# Designing a minibinder against a CopG domain protein

The target was the ribbon-helix-helix protein CopG domain-containing protein from Hyphomicrobiales.

Target sequence: MVKPRENRVPIMMSEEELRAIDDWRFENRIATRSDAVRRLVQIALRFERQFDSLHSEARALTEFVPQTIDQLNKDMNQPDKEAWDASVGLQVLIALLNQSEGQKRLLSILFGVLGESATLKDEQATASAIARTDEAAEEYYKSIDELLSPLVNKWEDQK

Starting binder sequence: MSLELAFKLLEFAEEFLKDFKKENPNPSPEELYKLLIVDYAFFNIYLYLVFGEFNSPYAKEYKEEAKEIFSSDEFYEVLAEFIEEMKEEEEEE

The predicted pose of the binder on its target:
């Protein structure tokens, strides 16, 4: 499908901005500045659509885990508490499961954005590498689930 | 090539997890705590590399968190093993 471009948007750019566009398009084998600008705008718009979600999930994960670690350390440093008991183990297990689920969601969004970026750059090798990384991430989270799922029942039984 | 390093970090994380399962078939709460720390550290490095790929100002946040984790004995030793493993692969004949 080809539709003529009917809208003109005059833009003043600095010498540095044009150099950055030229460097990018040469790396990506894009013939014209106009084509490069259109592709960069599309990449930026796709990233911006996902950016708030990506950052929100990353912030939730990066705040949750340290707070959980701080609380566990405080709980274990109580004078009459046994360190590393089953209750602490269950808390750690739940934290790992929550972290894993959040990481999986975040990486899914990320690989989608990176895949769209690679497509807009017409880079087949990069698109392939992103697919391999997505597959590796799926294997990693499957391995985490296989390790952790049996422990939920084990430690519940030992309470 | 931050993206290439992120791909290699995922491969190392999976190998680390396989070794963890082999050495800790019935992990204790303390061993799972170490896994939580290492997994969190790997994730912060992934975020640094990814947000850095897009020149996001948020990359600095994840870089600083990763640097803080690097000073932890628990993570530093795991990272040292990762670096040593990469050196051995380069020297392989």
């Amino acid at each position: 499908m080809v539709k003529p471009r009917e809208n003109r948007v005059p833009i003043m750019m600095s010498e540095e901005e044009l150099r950055a566009i030229d460097d990018w398009r040469f790396e990506n084998r894009i013939a014209t500045r106009s084509d490069a600008v259109r592709r960069l705008v599309q990449i930026a718009l796709r990233f911006e659509r996902q950016f708030d979600s990506l950052h929100s999930e990353a912030r939730a994960l990066t705040e949750f885990v340290p707070q959980t670690i701080d609380q566990l350390n405080k709980d274990m440093n109580q004078p009459d508490k046994e360190a590393w008991d089953a209750s602490v183990g269950l808390q750690v297990l739940i934290a790992l499961l929550n972290q894993s689920e959040g990481q999986k969601r975040l990486l899914s969004i990320l690989f989608g954005v990176l895949g769209e970026s690679a497509t807009l750059k017409d880079e087949q090798a990069t698109a392939s590498a992103i697919a391999r990384t997505d597959e590796a991430a799926e294997e990693y989270y499957k391995s985490i689930d296989e390790l952790l799922s049996p422990l939920v029942n084990k430690w519940e039984d030992q309470k | 090539m931050s993206l290439e390093l992120a791909f290699k970090l995922l491969e190392f994380a999976e190998e680390f997890l396989k070794d963890f399962k082999k050495e800790n078939p019935n992990p204790s709460p303390e061993e799972l705590y170490k896994l939580l720390i290492v997994d969190y550290a790997f994730f912060n490095i992934y975020l640094y590399l990814v947000f850095g790929e897009f020149n996001s100002p948020y990359a600095k946040e994840y870089k600083e968190e990763a640097k803080e984790i690097f000073s932890s004995d628990e993570f530093y030793e795991v990272l040292a093993e990762f670096i040593e493993e990469m050196k051995e692969e380069e020297e392989e004949e």

Every structure and every effect on binding described here came from computation, not experiment.

## 1. F43I and Y62W

The starting binder was the first template, meaning the best design so far, on which mutations were made. Its F43, in helix 2, packed against target L61, Q103 and L106, while Y62, in helix 3, lay against target A58 and T62.

With F43I and Y62W, computed binding went down, and the template was kept. No reliable binding pose emerged. Isoleucine may have underfilled the space left by phenylalanine, or tryptophan may have crowded its neighbors.

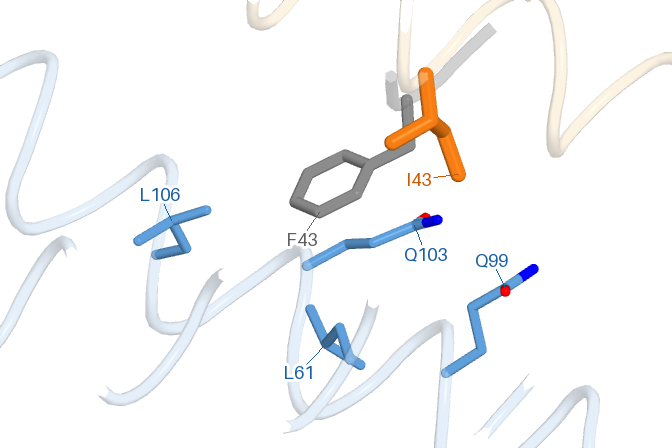
F43I overlaid on the template's pose near target L61, Q103 and L106, with the old side chain gray, the new one orange and target residues blue. Only one of the repeated predictions is pictured each time, with dashes for its possible hydrogen bonds; some don't hold up in repeat predictions, and the text doesn't count them.

## 2. F20V and K21R

In binder helix 1, F20 and K21 both touched target L147, and K21 formed a salt bridge with target E146.

The double mutant ranked worse and was dropped. R21 preserved both of lysine's interactions, but V20 made no consistent contact, and binder L10 and L32 lost target T133 and L151, respectively. Valine was probably too short to cover L147.

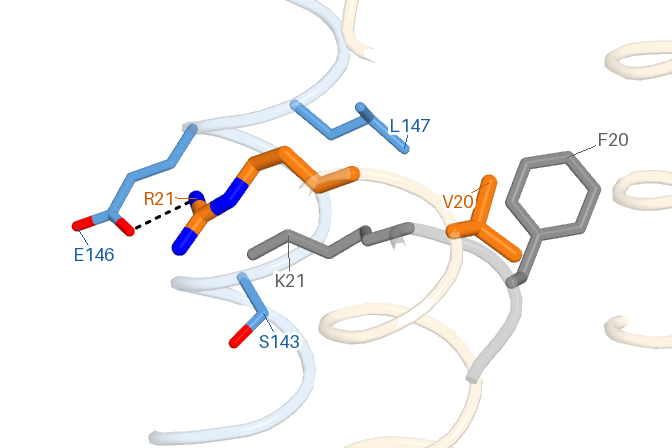
F20V and K21R beside target S143, E146 and L147.

## 3. Y33H and V50I

Both mutations fell in binder helix 2, where Y33 nestled among target I69, L72, W84 and V92, and V50 touched target L110.

This design was far less likely to bind, by the model, and the template stayed. Its placement was uncertain, but the smaller, more polar histidine plausibly suited that hydrophobic cluster poorly. Extra bulk at position 50 could also have contributed.

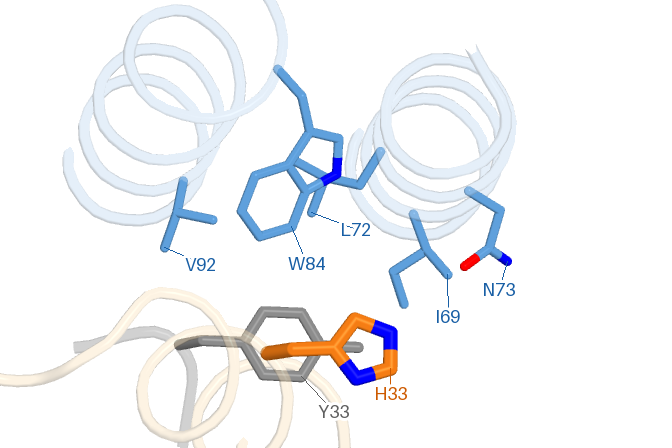
Y33H among target I69, L72, W84 and V92.

## 4. P29K and F43L

Binder P29, near the start of helix 2, rested against target W84, G89 and W155. F43 contacted target L61, Q103 and L106.

The pair was predicted to be severely damaging and was discarded. The model could not dock it convincingly. Lysine may have been a poor substitute for a compact ring against two tryptophans, and leucine lacked phenylalanine's broad face.

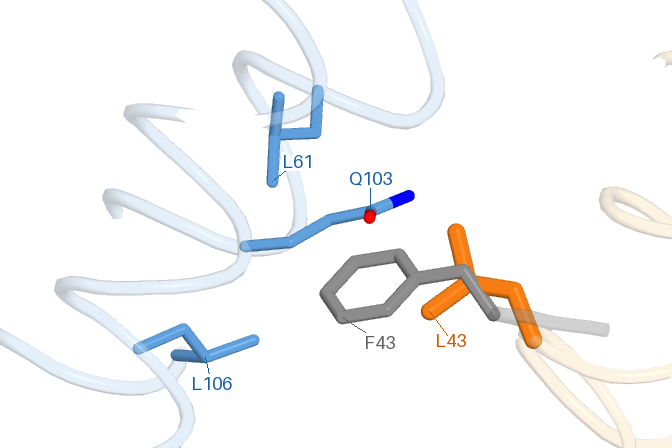
F43L overlaid on the template's pose near target L61, Q103 and L106.

## 5. E30F, Y33V and F43V

Along binder helix 2, E30 touched target W84, Y33 met the cluster around target I69 and V92, and F43 reached target L61, Q103 and L106.

Computed binding fell sharply, leaving the template in place. There was no dependable structure to inspect. Two valines in place of aromatic rings probably left gaps, and valine also favors helices only weakly.

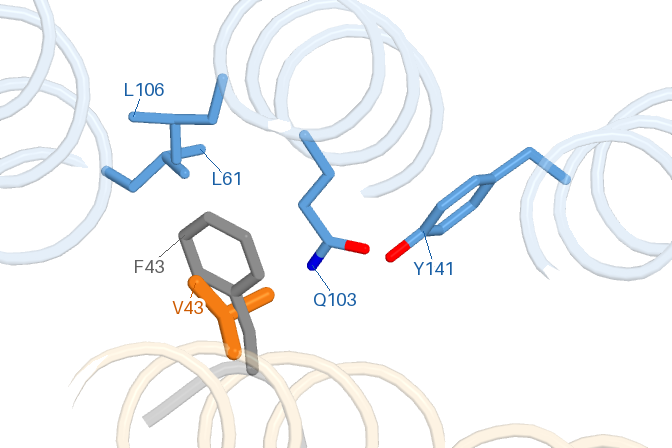
F43V near target L61, Q103 and L106.

## 6. F54I and E61G

Binder F54, at the end of helix 2, packed against target V113 and L114. E61, in helix 3, only grazed target H55.

The mutations were predicted to be tolerated, with no clear gain, and were not retained. I54 contacted target F47 and F51 instead, while G61 had no regular partner. One set of hydrophobic contacts seemingly substituted for another.

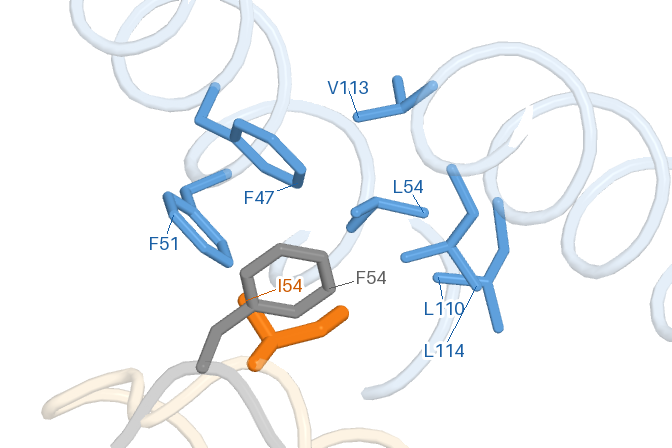
F54I with target F47, F51, V113 and L114.

## 7. Y33E, L36V and L47W

In binder helix 2, Y33 lay against target I69, L72, W84 and V92. L36 touched target V65, A95 and L96, and L47 touched target A58.

This design underperformed badly in silico and was set aside, with no trustworthy pose. Burying glutamate among nonpolar residues would be costly, although shortening position 36 or enlarging position 47 might also have spoiled the fit.

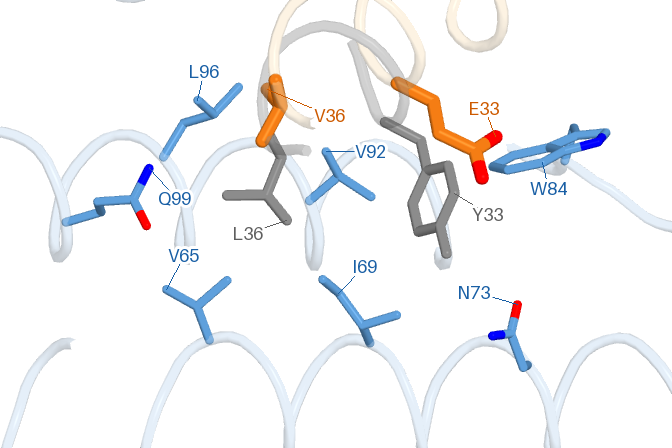
Y33E and L36V overlaid on the template's pose near target V65, I69, W84, V92 and L96.

## 8. L10F and Y62F

Binder L10, in helix 1, touched only target T133. Y62, in helix 3, packed against target A58 and T62.

Computed binding went up, and this design became the template. F10 reached target L107, F111, T133, A136, A137 and Y140, while F62 kept tyrosine's partners. The larger ring at position 10 probably filled an underused hydrophobic pocket, though losing the hydroxyl at position 62 may also have helped.

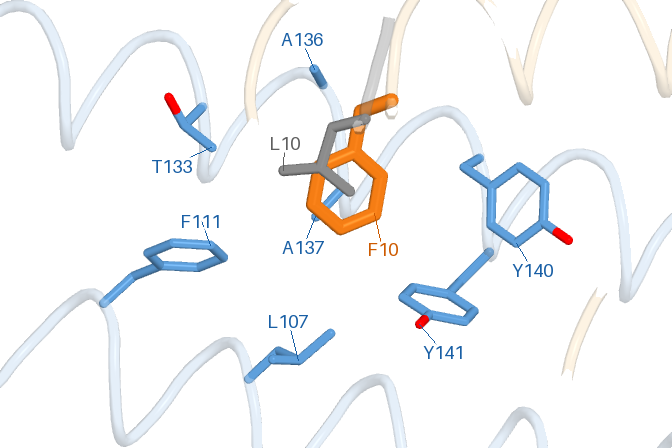
L10F among target L107, F111, T133, A136, A137 and Y140.

## 9. L17E and P27S

Binder L17, in helix 1, lay against target Y140, S143 and I144. P27, in the following loop, touched target L151.

The design ranked far worse and was not kept. The model found no convincing arrangement for the complex. Glutamate would bring charge onto a largely nonpolar surface, and serine could have loosened a loop that proline held rigid.

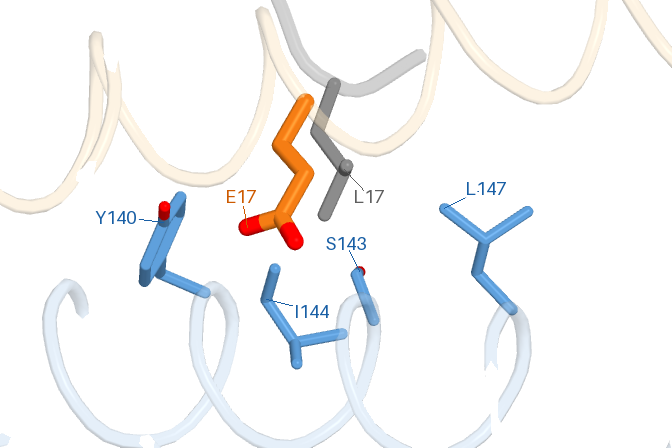
L17E overlaid on the template's pose near target Y140, S143 and I144.

## 10. Y40H, F54L and Y58F

Binder Y40, in helix 2, hydrogen-bonded to the backbone of target T62 and packed against T62, V65 and P66. F54 touched target V113 and L114, and Y58, in helix 3, touched target H55.

Together these mutations were predicted to be advantageous, and all three entered the template. H40 retained T62 and V65 without the hydrogen bond, L54 retained L114, and F58 contacted target F51 as well as H55. Binder L36 gained target V92, while binder D39 lost its hydrogen bond to target Q99. These mixed changes did not clearly explain the improvement.

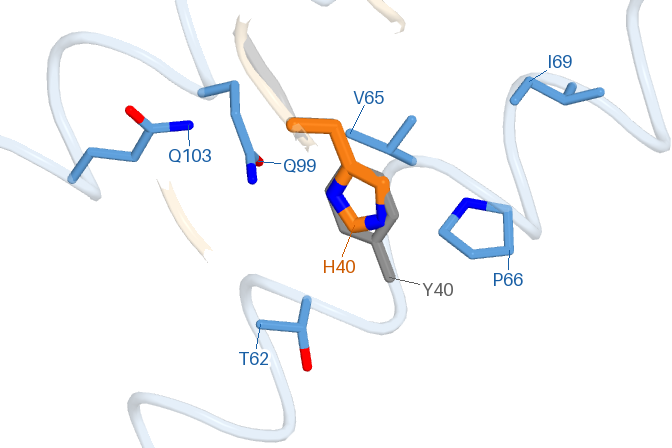
Y40H beside target T62, V65 and P66.

## 11. L36Y and F58Y

Binder L36 sat among target V65, V92, A95 and L96, and F58 touched target F51 and H55.

The model judged this design much less likely to bind, so the template stood. No pose was reliable. Because the earlier templates had accommodated tyrosine at position 58, L36Y was the stronger suspect, perhaps forcing a bulky, hydroxyl-bearing ring into a space suited to leucine.

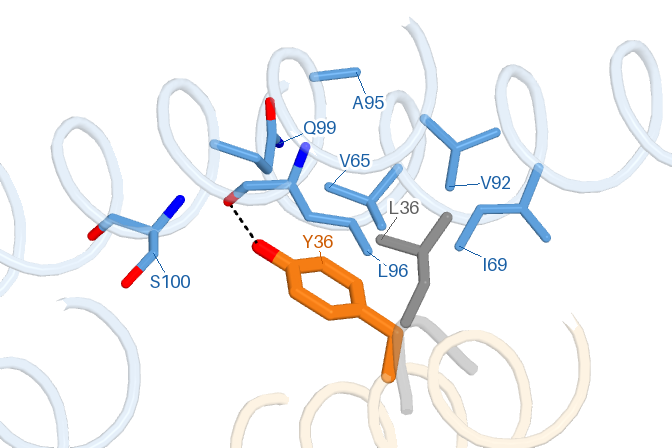
L36Y among target V65, V92, A95 and L96.

## 12. F10L, E14K and F58K

Binder F10 contacted target F111, T133, A136, A137 and Y140. One helical turn away, E14 hydrogen-bonded to target S143, while F58 lay against target F51 and H55.

Computed binding declined, and the mutations were dropped. L10 kept only A137. K14 touched A136 and Y140 and formed a salt bridge with target E139, while K58 kept F51 and paired with target D52. Contacts elsewhere were both gained and lost. The new salt bridges apparently could not offset the loss of aromatic packing.

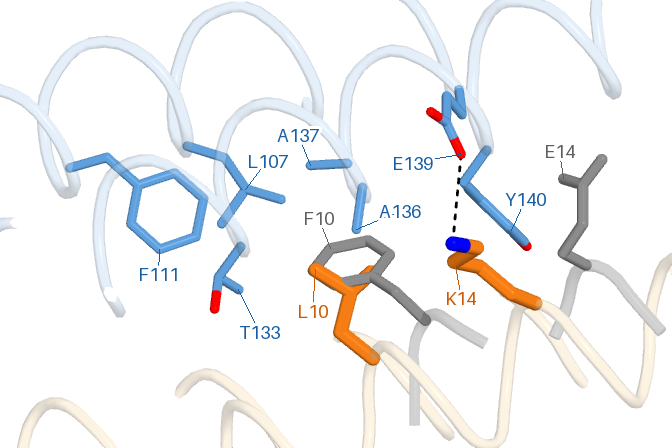
F10L and E14K near target F111, A136, A137, E139 and Y140.

## 13. F7N, P27S and S56L

Binder F7, in helix 1, packed against target R132, T133 and A136. The loop residues P27 and S56 touched target L151 and F51, respectively.

In silico, the design greatly underperformed the template, which was retained. Its binding mode was unresolved. Asparagine would offer much less packing surface than phenylalanine, but P27S also appeared in design 9 and could have harmed both.

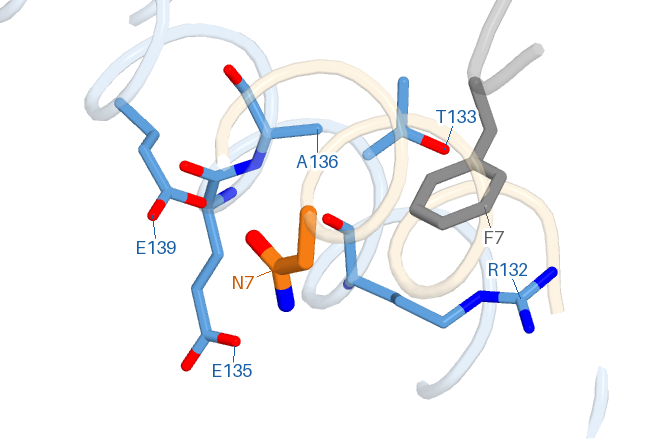
F7N overlaid on the template's pose near target R132, T133 and A136.

## 14. E30K and G52K

In binder helix 2, E30 touched target W84, whereas G52 had no consistent target partner.

This design outperformed the template in silico and replaced it. K30 still touched W84, and K52 made no lasting contact, so the contacts did not account for the gain. Added positive charge might have suited the acidic target, or replacing glycine might have steadied the helix.

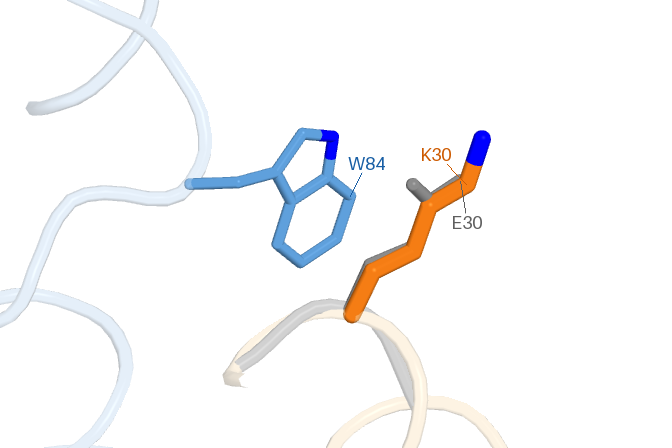
E30K beside target W84.

## 15. H40F and F43T

Binder H40 packed against target T62, V65 and P66. A turn along helix 2, F43 contacted target L61, T62, Q103 and L107.

The combination was predicted to be damaging and was not adopted. F40 kept histidine's partners, but T43 reached only L61 and Q103. Binder N44, L54 and F62 each lost a contact, although F10 gained target Y141. Reduced packing at position 43 was the likelier cause, consistent with the earlier designs that removed this ring.

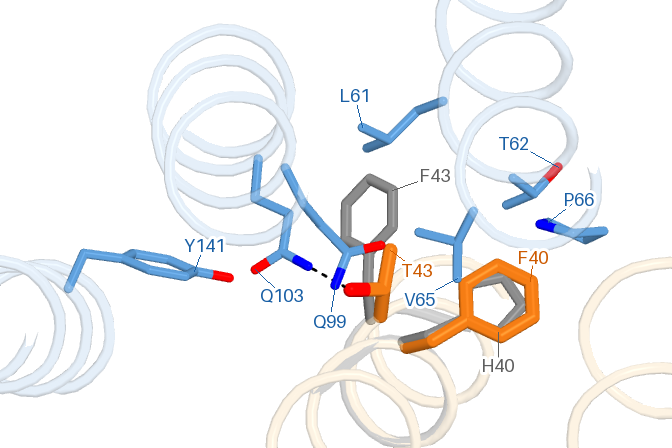
H40F and F43T with target L61, T62, V65, P66 and Q103.

## 16. M1S, F58Y and A80P

Neither M1, at the binder's N-terminus, nor A80, in helix 4, regularly touched the target. F58 lay against target H55.

Computed binding was essentially unchanged, and the template stayed. S1 and P80 remained outside the interface, while Y58 kept H55 and hydrogen-bonded to target D52. Binder E61 gained target R59, but L36 lost target A95 and F62 lost target T62. Gains and losses may have balanced. This tolerance of F58Y further implicated L36Y in design 11.

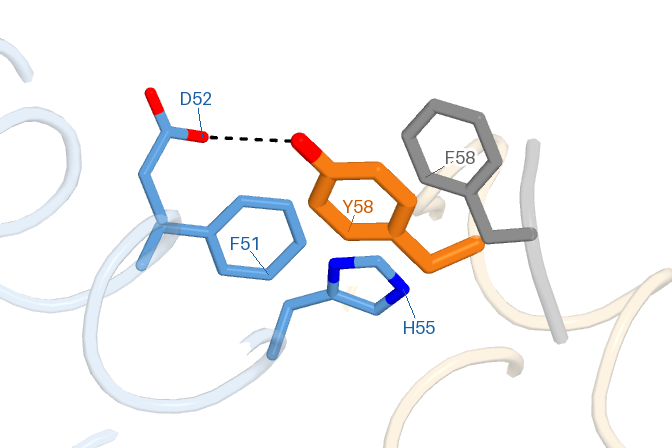
F58Y near target F51, D52 and H55.

## 17. F10L and H40D

Binder F10 occupied the pocket formed by target F111, T133, A136, A137 and Y140, while H40 covered target T62, V65 and P66.

The design ranked far below the template and was discarded. L10 lost both aromatic partners, D40 touched only V65, and binder F7 lost target T133. Thinner packing at both sites probably contributed, along with the cost of placing aspartate's charge against a mostly nonpolar patch.

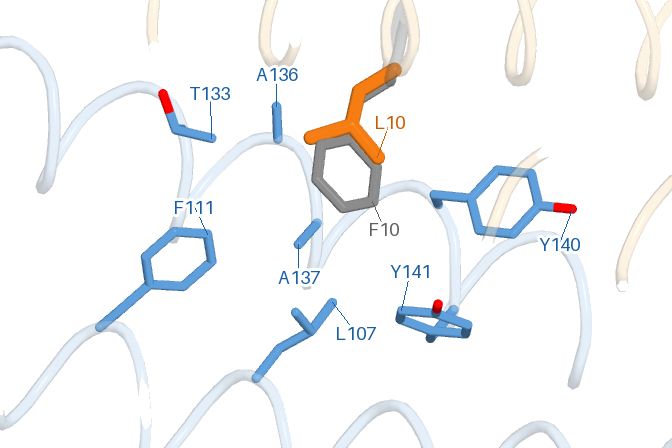
F10L among target F111, T133, A136, A137 and Y140.

## 18. L47I and F58Y

Binder L47, in helix 2, touched target A58, and F58 touched target H55.

The pair was predicted to be neutral and was not carried forward. I47 kept A58, Y58 contacted target F51 and H55, and binder I37 lost target I69. Both substitutions seemingly preserved enough of the original size and character.

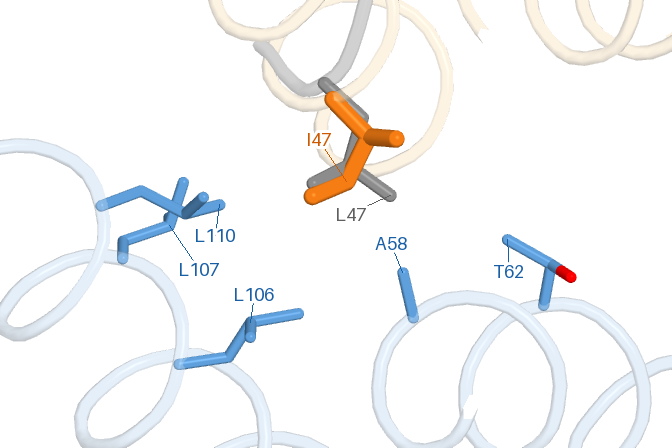
L47I near target A58, T62 and L110.

## The final design

Design 14 was the best overall and ranked far better than the starting binder, with a confidently modelled interface. It carried L10F, E30K, Y40H, G52K, F54L, Y58F and Y62F.

Final binder sequence: MSLELAFKLFEFAEEFLKDFKKENPNPSPKELYKLLIVDHAFFNIYLYLVFKELNSPFAKEFKEEAKEIFSSDEFYEVLAEFIEEMKEEEEEE

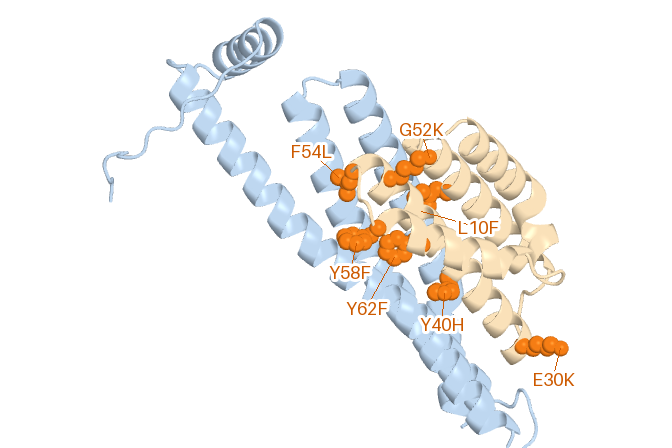
The final complex, with the target pale blue, the binder pale orange and the side chains that differ from the start shown as orange spheres.

## What this target wants from a binder

Since mutations always came in groups, each positional preference was an inference. Overall, the predictions favored broad hydrophobic packing by the binder's first two helices.

In helix 1, they favored phenylalanine at position 10, reaching target F111 and Y140, supported by F7, L17 and F20. In helix 2, they favored Y33 against the cluster around target I69 and W84, leucine at 36, an uncharged ring such as histidine at 40, and phenylalanine at 43 beside target L61 and Q103. The best design also kept P27 and P29 against target L151, W84 and W155, and hydrogen bonds from D39 to target Q103 and Y140.

The model allowed more freedom elsewhere, accepting leucine or isoleucine at binder position 47, several hydrophobic residues at 54, and phenylalanine or tyrosine at 58. It favored lysines at 30 and 52 as a pair, for unclear reasons.

The predictions argued against shrinking the aromatic residues at binder positions 7, 10, 20, 33 and 43, enlarging L36, or putting acidic side chains at 17, 33 or 40. New salt bridges did not rescue a design that gave up aromatic packing.